# Shaping a minibinder against a creatininase family protein

The surface covered by the binder, on a creatininase family protein from Thermoprotei, consisted of helical segments and adjoining loops, with a small hydrophobic patch bordered by charged and largely acidic side chains.

Target sequence: MESYLWRELSWKEFEEICGGGECFSVIPCGSIEQHGYHLPLGTDLHIAVSLAKKAVEEAWKAGYKVLLLEPIPIGVSDMWSGNPGTLWIPLEVFIAYVKEYVLSVFRNNIKRVIVINSHGGNADPLKVALKSATSSLDPSYRAYLINYWEFVGDVIDSMFSNRFFHADEVETSIASSLGLGVKIPGKEIPYEHIKRPYSDEWHSLSLSKRPRVYFFYREGARLEVGAFNEPGRYSVEGGEAVVRAFIDRFLALLRDIRENRL

Starting binder, 78 residues: GFDFSDDLVAHFKKHRYALDAMLRSAKRYKRQGKTLDEFMDEVRRTRAFANRPEAQRMFAKYFLGEVSDAEVAAAQRR

Modelled complex:
């Protein structure tokens, strides 16, 4: 059985699989950043890679020619820079790198590039990079961005009472379902008890709620813990629900792309 | 047994991933020797079911062995 991993193909195998111009490719995009006491620094990267791998595996079994590319492992994570172990790339360097990576994929006659992103800080830079990468190409070359919490936001909202933000109930559930060990057993996982200096009317810390106002300031103050919203309530089954919904929708998305519905 | 109302069936179809996750959680809680009250705390914390007494009654009966996987699957097919 041929591999769906781009790096495992010889150039001749790649040409045989994708030379007709019908292939999709998937780039996982994650981060290395603090995730409280209970999750490893690589949590975002693991989630992006795991979701992408599972989705591509099922797409391949369903007869799609989808190749999995190397992840973007370090993102725009300066908002967490006050805590040890966080790695981050300056905004403009990240945008430029992603643009060039995607252009290199397009130059191989891959007309459909899908980025699966697991880190909130990458979301807007990725939109800029992907728009820039496609802006001077024939319209048949398209890039798609999946921020996983948006892609399955209804399932997240269906399962979890806490809002999705960072190293919280939601993310801990998803990480656990994808095989990451939670480093603090039980329900008493430390987390920040944030006082909200602004109302939900204008902005929310939740990635699943659209704000009326986006505002910006220099971030990166050191946190005592770096986790939020009751991570001790995490559920492996709740995370599995999100992962299953992700895979199902990924397949539906691929069908609609192939049938020119987007 | 359980008498699934049309409203409950529609609700479970809308939230099928949450339904499936809760059924798996019920089985895990039983394997771990946890109580009905412990399981029902998780049901009440799940947003799709927190304010749905009919759903909560179904999950309680499911945990107690009074509603089967087959009965839930049949309701889902309606």
């Amino acid at each position: 059985m041929e591999s769906y991993l781009w790096r495992e193909l010889s150039w001749k195998e790649f040409e045989e699989i994708c030379g007709g111009g019908e292939c999709f490719s998937v780039i996982p995009c994650g981060s290395i950043e603090q995730h409280g006491y209970h999750l490893p620094l690589g949590t975002d990267l693991h989630i992006a890679v795991s979701l992408a791998k599972k989705a591509v595996e099922e797409a391949w079994k369903a007869g799609y020619k989808v190749l999995l590319l190397e992840p973007i492992p370090i993102g725009v994570s300066d908002m967490w820079s006050g805590n040890p172990g966080t790695l981050w790339i300056p905004l403009e360097v990240f945008i430029a790198y992603v643009k060039e990576y995607v252009l290199s994929v397009f130059r191989n006659n891959i007309k459909r590039v899908i980025v699966i992103n697991s880190h909130g800080g990458n979301a807007d830079p990725l939109k800029v990079a992907l728009k820039s990468a496609t802006s001077s190409l024939d319209p048949s070359y398209r890039a798609y961005l999946i921020n996983y919490w948006e892609f399955v936001g209804d399932v997240i909202d269906s399962m979890f009472s806490n809002r999705f933000f960072h190293a919280d109930e939601v993310e801990t559930s998803i990480a656990s379902s994808l095989g990451l060990g939670v480093k603090i057993p039980g329900k008493e996982i430390p987390y920040e008890h944030i006082k909200r200096p602004y109302s939900d009317e204008w902005h929310s810390l939740s990635l699943s709620k659209r704000p009326r106002v986006y505002f910006f300031y220099r971030e990166g103050a050191r946190l005592e813990v770096g986790a939020f919203n009751e991570p001790g309530r995490y559920s492996v089954e709740g995370g599995e629900a999100v992962v299953r919904a992700f895979i199902d929708r990924f397949l539906a998305l691929l069908r609609d792309i192939r049938e020119n519905r987007l | 047994g359980f008498d699934f109302s049309d409203d409950l069936v529609a609700h479970f179809k809308k939230h099928r991933y949450a339904l499936d996750a809760m059924l798996r959680s019920a089985k895990r809680y039983k394997r771990q020797g946890k109580t009905l009250d412990e399981f029902m705390d998780e049901v009440r914390r799940t947003r799709a079911f927190a304010n749905r007494p009919e759903a909560q009654r179904m999950f309680a009966k499911y945990f107690l062995g009074e509603v089967s996987d087959a009965e839930v699957a049949a309701a889902q097919r309606r």

The binder met this surface mainly through its second helix and the loop after its third. All structures and outcomes described here were computational predictions, and none was measured in a laboratory. Each round mutated the current lead, initially the starting design, and was judged against it.

## Round 1: A21K and T46D

Binder A21, on helix 2, rested against target M159 and E237, while binder T46 reached M159 from the loop. Introducing A21K and T46D gave a large decline in predicted binding, and the pair was discarded.

The variant could not be placed reliably on the target. Crowding two charges around a hydrophobic methionine was probably costly, although neither mutation could be blamed individually.

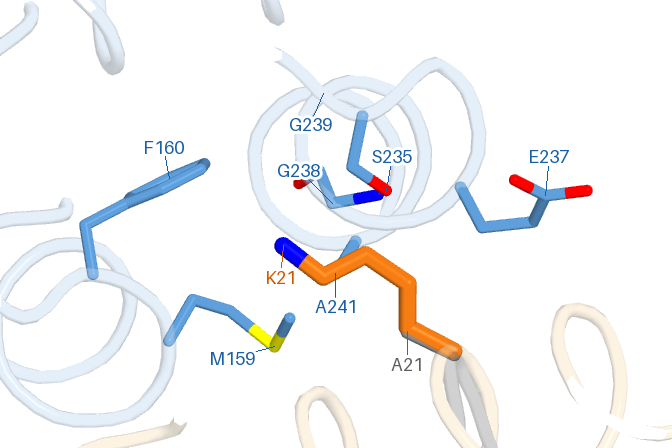
A21K overlaid on the earlier pose, with the old side chain gray, the new one orange, and target residues including M159, E237 and A241 blue. The close-ups each come from a single predicted structure, whose polar contacts are dashed; the text goes by what most predictions agree on, which may be fewer bonds.

## Round 2: Y17E

Binder Y17, on helix 2, lay across target V155, R244, A245 and D248, hydrogen bonding to the last. The main point about Y17E was that it greatly weakened the modelled interaction, so tyrosine stayed.

The glutamate still touched target V155 and formed a salt bridge with R249, but sat near the acidic D154. Binder R24 also lost its salt bridge to target E240. A new charge pair apparently could not replace the ring's broad packing.

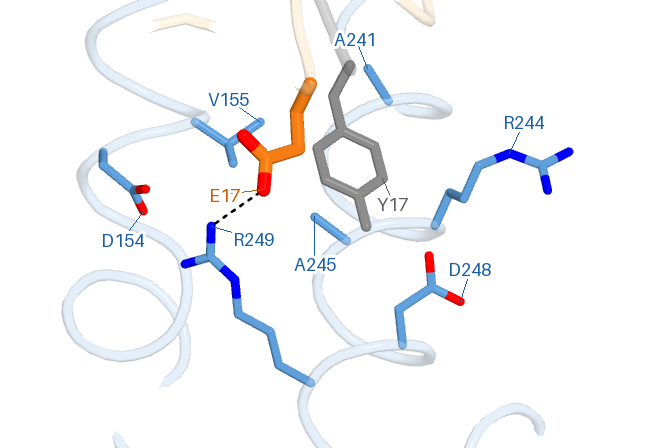
Y17E among target D154, V155, R244, A245, D248 and R249.

## Round 3: S25D

Binder S25, further along helix 2, only grazed target E237. The S25D mutant looked like a step backward in the prediction and was dropped.

The aspartate lay near target E240, and binder A21 lost its packing against target M159 and E237. Charge repulsion may have unsettled the helix, despite a new salt bridge from binder R28 to target E240.

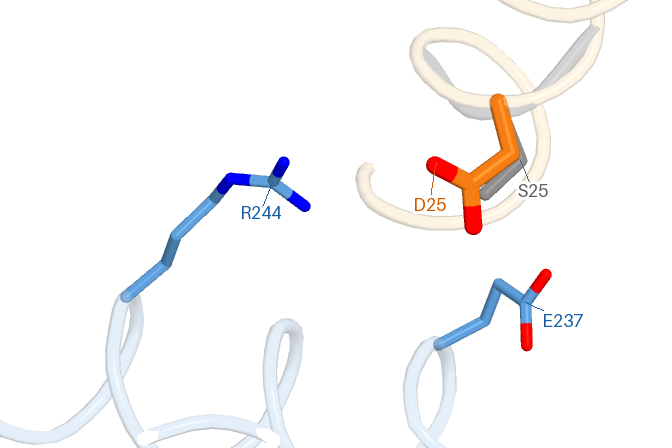
S25D near target E237 and R244, with the old binder overlaid on the new pose.

## Round 4: H11L and Y29R

Neither binder H11, on helix 1, nor Y29, on helix 2, touched the target consistently. Introducing H11L and Y29R produced no appreciable shift in predicted binding, and neither was kept.

The new arginine formed a salt bridge with target E237. It may have added little because binder R28 already paired with that glutamate.

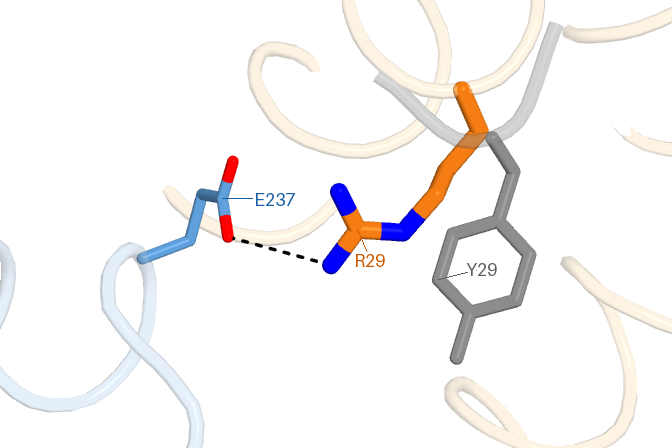
Y29R beside target E237.

## Round 5: H11L and S25E

H11L, at a position without steady contact, was next paired with S25E, replacing the serine that brushed target E237. Their net effect was to weaken the computed interaction, and both were set aside.

The new glutamate pressed against target E237, bringing like charges together. Binder A21 lost its packing and binder R24 its bridge to target E240, suggesting a disturbance like that in round 3.

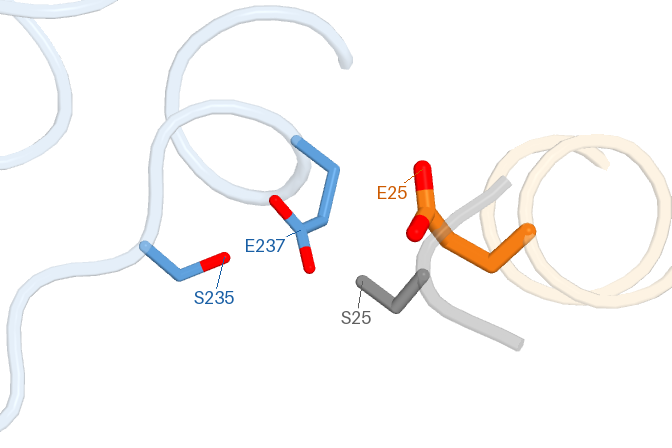
S25E beside target S235 and E237.

## Round 6: A18V and S25E

Binder A18, on helix 2, scarcely reached target S158 and M159, just as binder S25 scarcely reached target E237. The mutant combining A18V and S25E looked like an improvement in the prediction and became the current lead.

The valine packed against target S158 and M159, while the glutamate, still close to target E237, hydrogen bonded to S235. Binder R47 gained a backbone hydrogen bond with target S158. Fuller packing at position 18 may have let the glutamate settle productively, but A18V was never tested alone.

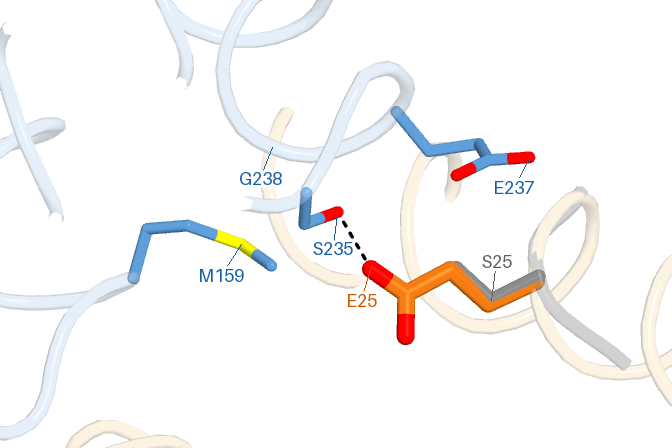
S25E with target M159, S235, E237 and G238.

## Round 7: E42R

Binder E42, on helix 3, had no lasting contact with the target. Introducing E42R improved predicted binding, and the mutation was carried forward.

The arginine formed a salt bridge with target E169, and binder R45 gained a backbone hydrogen bond with target S161. A long, positive side chain plausibly suited this acidic neighbour better.

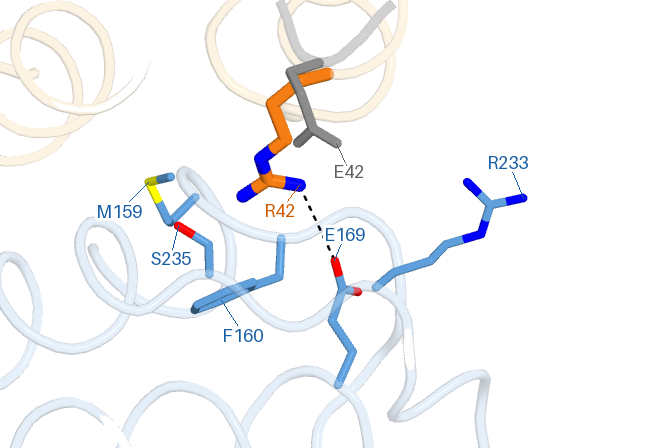
E42R with target M159, F160, E169, R233 and S235.

## Round 8: L19F

Binder L19 lay on helix 2 without steadily engaging the target. The notable thing about L19F was that it left the modelled interaction about the same, and leucine was retained.

The phenylalanine made no steady contact either. Elsewhere, binder R42 gained a hydrogen bond to the backbone of target R233 and binder A21 lost contact with target M159, among changes that perhaps offset each other.

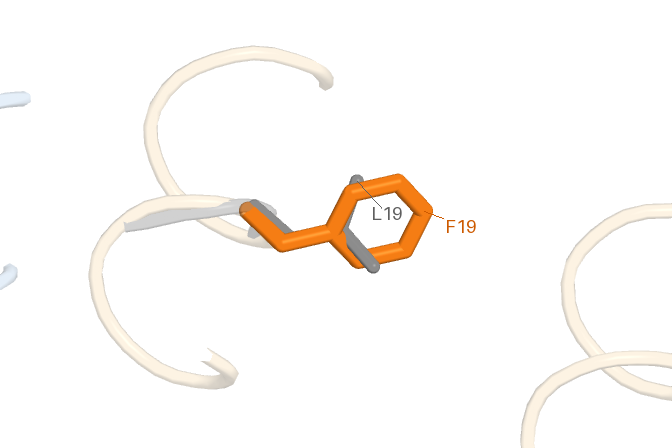
L19F, with no target residue near enough to draw.

## Round 9: T46N

Binder T46 leaned on target M159 from the loop. The T46N mutant looked like a setback in the prediction and was not adopted.

The asparagine only skimmed target S158 and M159. Binder R42 lost its bridge to target E169, and binder R45 its hydrogen bonds to target S161. Threonine's methyl group probably suited the methionine better than a polar amide did.

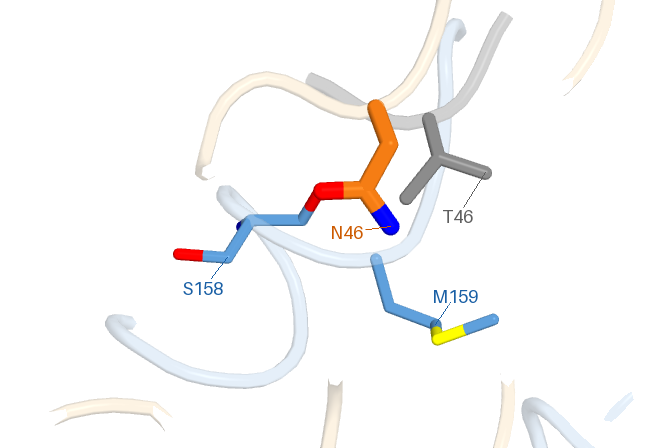
T46N beside target S158 and M159.

## Round 10: A21I and E25D

Binder A21 nestled against target M159 and E237, while binder E25 touched E237 and hydrogen bonded to target S235. Introducing A21I and E25D brought a steep fall in predicted binding, leaving the current lead in place.

The binder shifted, with the isoleucine meeting target A241 and the aspartate holding no steady contact. Salt bridges to target E240 and E169 disappeared. Excess bulk at position 21, shorter reach at 25, or both could have been responsible.

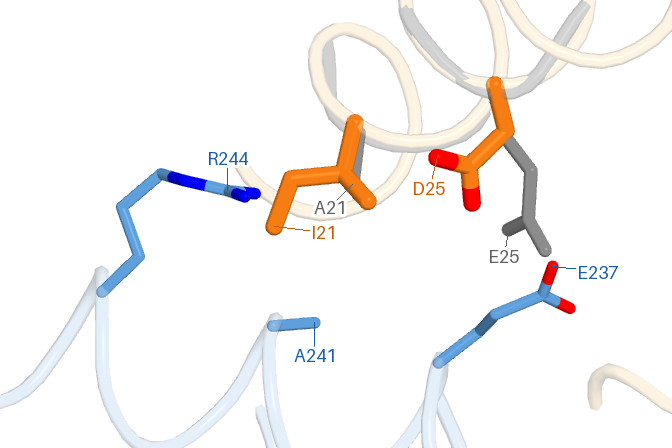
A21I and E25D with target E237, A241 and R244, the old binder overlaid on the new pose.

## Round 11: V9I

Binder V9, on helix 1, had no regular partner on the target. In essence, V9I left the computed interaction alone, and it was not kept.

The isoleucine also found no partner, so its extra carbon presumably had nothing to offer the interface.

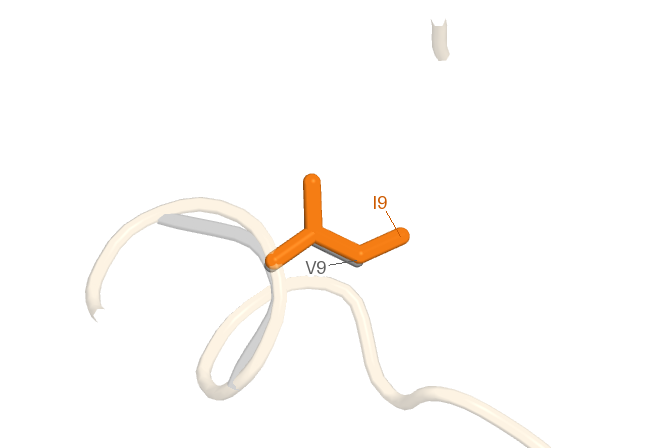
V9I, with no target residue close enough to show.

## Round 12: K61R

Binder K61, on helix 4, made no sustained target contact. The K61R mutant looked equivalent to the current lead in the prediction, and lysine stayed.

The arginine preserved the charge and likewise remained outside the interface. A new hydrogen bond from binder R47 to the backbone of target F160 brought no evident benefit.

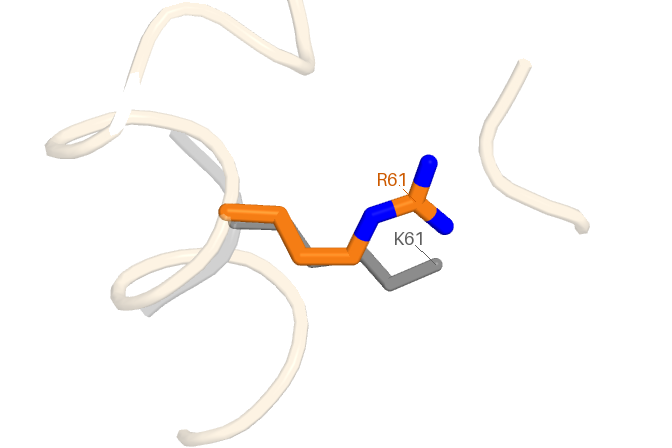
K61R, with no target residue within drawing range.

## Round 13: R24K and T46L

Binder R24, on helix 2, formed a salt bridge with target E240, and binder T46 contacted target M159. Introducing R24K and T46L lowered predicted binding, and both were rejected.

The lysine lay against target E237 without bridging to E240. The leucine still touched target M159, but binder R42 and R45 lost salt bridges to target E169 and E230, respectively. Lysine's shorter reach or leucine's greater bulk might explain the decline.

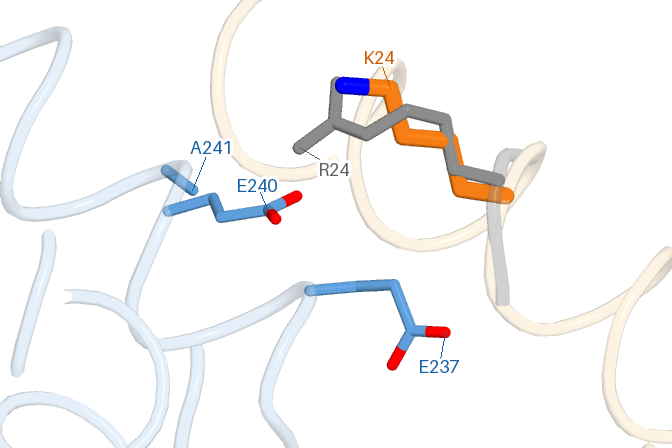
R24K with target E237, E240 and A241.

## Round 14: V18M

Binder V18 sat against target S158 and M159. The key finding for V18M was that it sharply weakened the modelled interaction, so valine remained.

The methionine kept both contacts and extended to target V155, which binder Y17 ceased to touch. Binder H15 also lost its hydrogen bond to target S158. The longer side chain seemed to crowd out its neighbours.

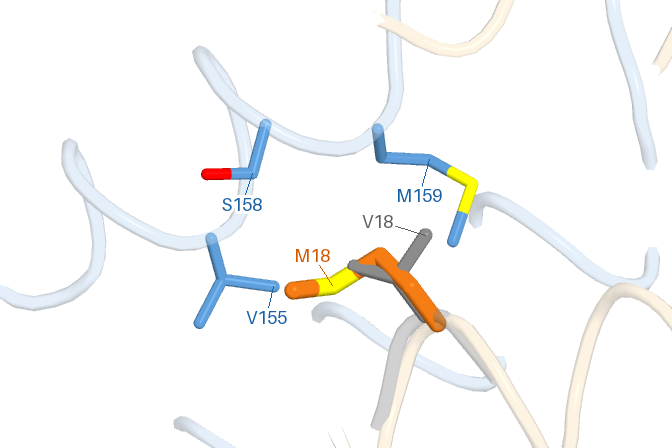
V18M against target V155, S158 and M159.

## Round 15: V9I and V18T

V9I, away from the interface, was combined with V18T, replacing the valine that covered target S158 and M159. On balance, the mutant looked like a draw in the prediction, and the current lead stood.

The threonine preserved that packing and hydrogen bonded to target S158, while binder R45 lost its hydrogen bonds to target S161. Since V9I alone had been neutral, threonine was apparently tolerated, probably because its shape resembles valine's.

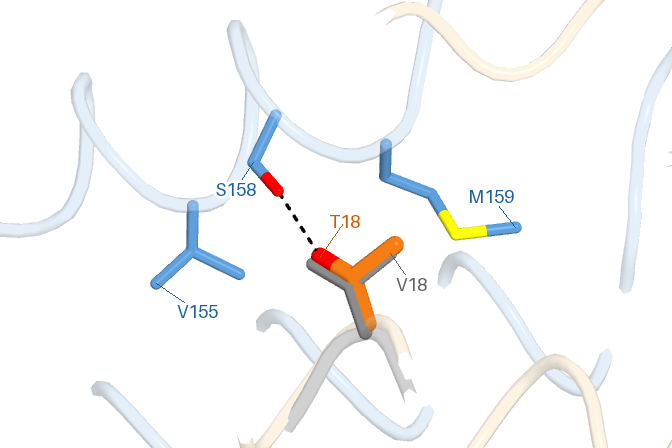
V18T against target V155, S158 and M159.

## Round 16: R47P

Binder R47, in the loop, touched target D157 and S158 and hydrogen bonded to the backbones of both and of S161. Introducing R47P raised predicted binding, and this variant became the current lead.

The proline lay along target D157 through S161. Its close fit, and perhaps a stiffer loop, appeared to outweigh the loss of the arginine's hydrogen bonds, those from binder R45 to target S161, and the bridge from binder R42 to target E169.

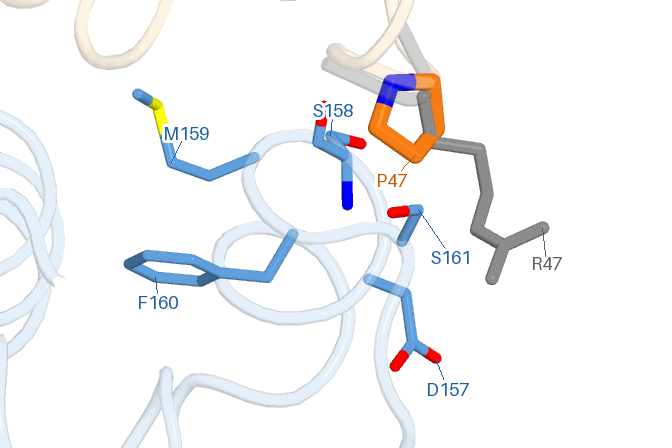
R47P alongside target D157, S158, M159, F160 and S161.

## The resulting design

The best design carried A18V, S25E, E42R and R47P. It was predicted to bind far better than the starting design, with a confidently modelled interface.

Final sequence: GFDFSDDLVAHFKKHRYVLDAMLREAKRYKRQGKTLDEFMDRVRRTPAFANRPEAQRMFAKYFLGEVSDAEVAAAQRR

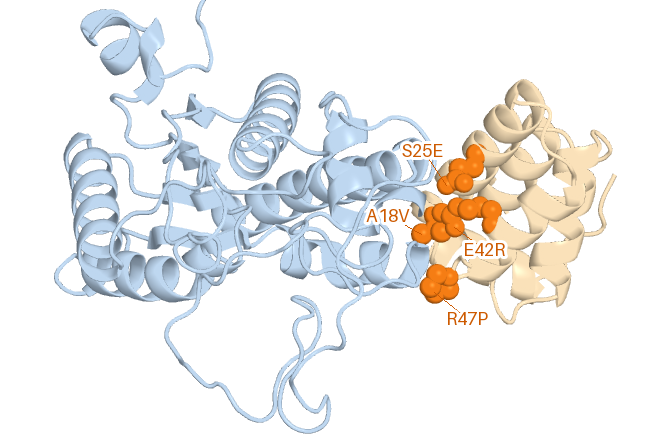
The final complex, with the target pale blue, the binder pale orange, and side chains differing from the start as orange spheres.

## What this target wanted from a binder

The predictions favored close, compact packing around target S158 and M159. On the binder, that meant a small branched residue at 18 (valine or threonine), alanine at 21, threonine at 46 and proline at 47. Binder Y17 extended this core with an aromatic ring over target V155 and A245.

Around the core, the favored design paired binder R16, R24 and R28 with target D248, E240 and E237, respectively. Arginine was also preferred to glutamate at binder position 42, although its salt bridge did not persist. Glutamate at 25 featured in a gain only alongside V18.

The predictions argued against glutamate at binder position 17, methionine at 18, aspartate at 25 and asparagine at 46. Larger residues at 21, lysine at 24, and aspartate or leucine at 46 were also suspect, though tested only in pairs. Substitutions at 9, 11, 19 and 61, which lacked steady target contacts, offered no predicted gain.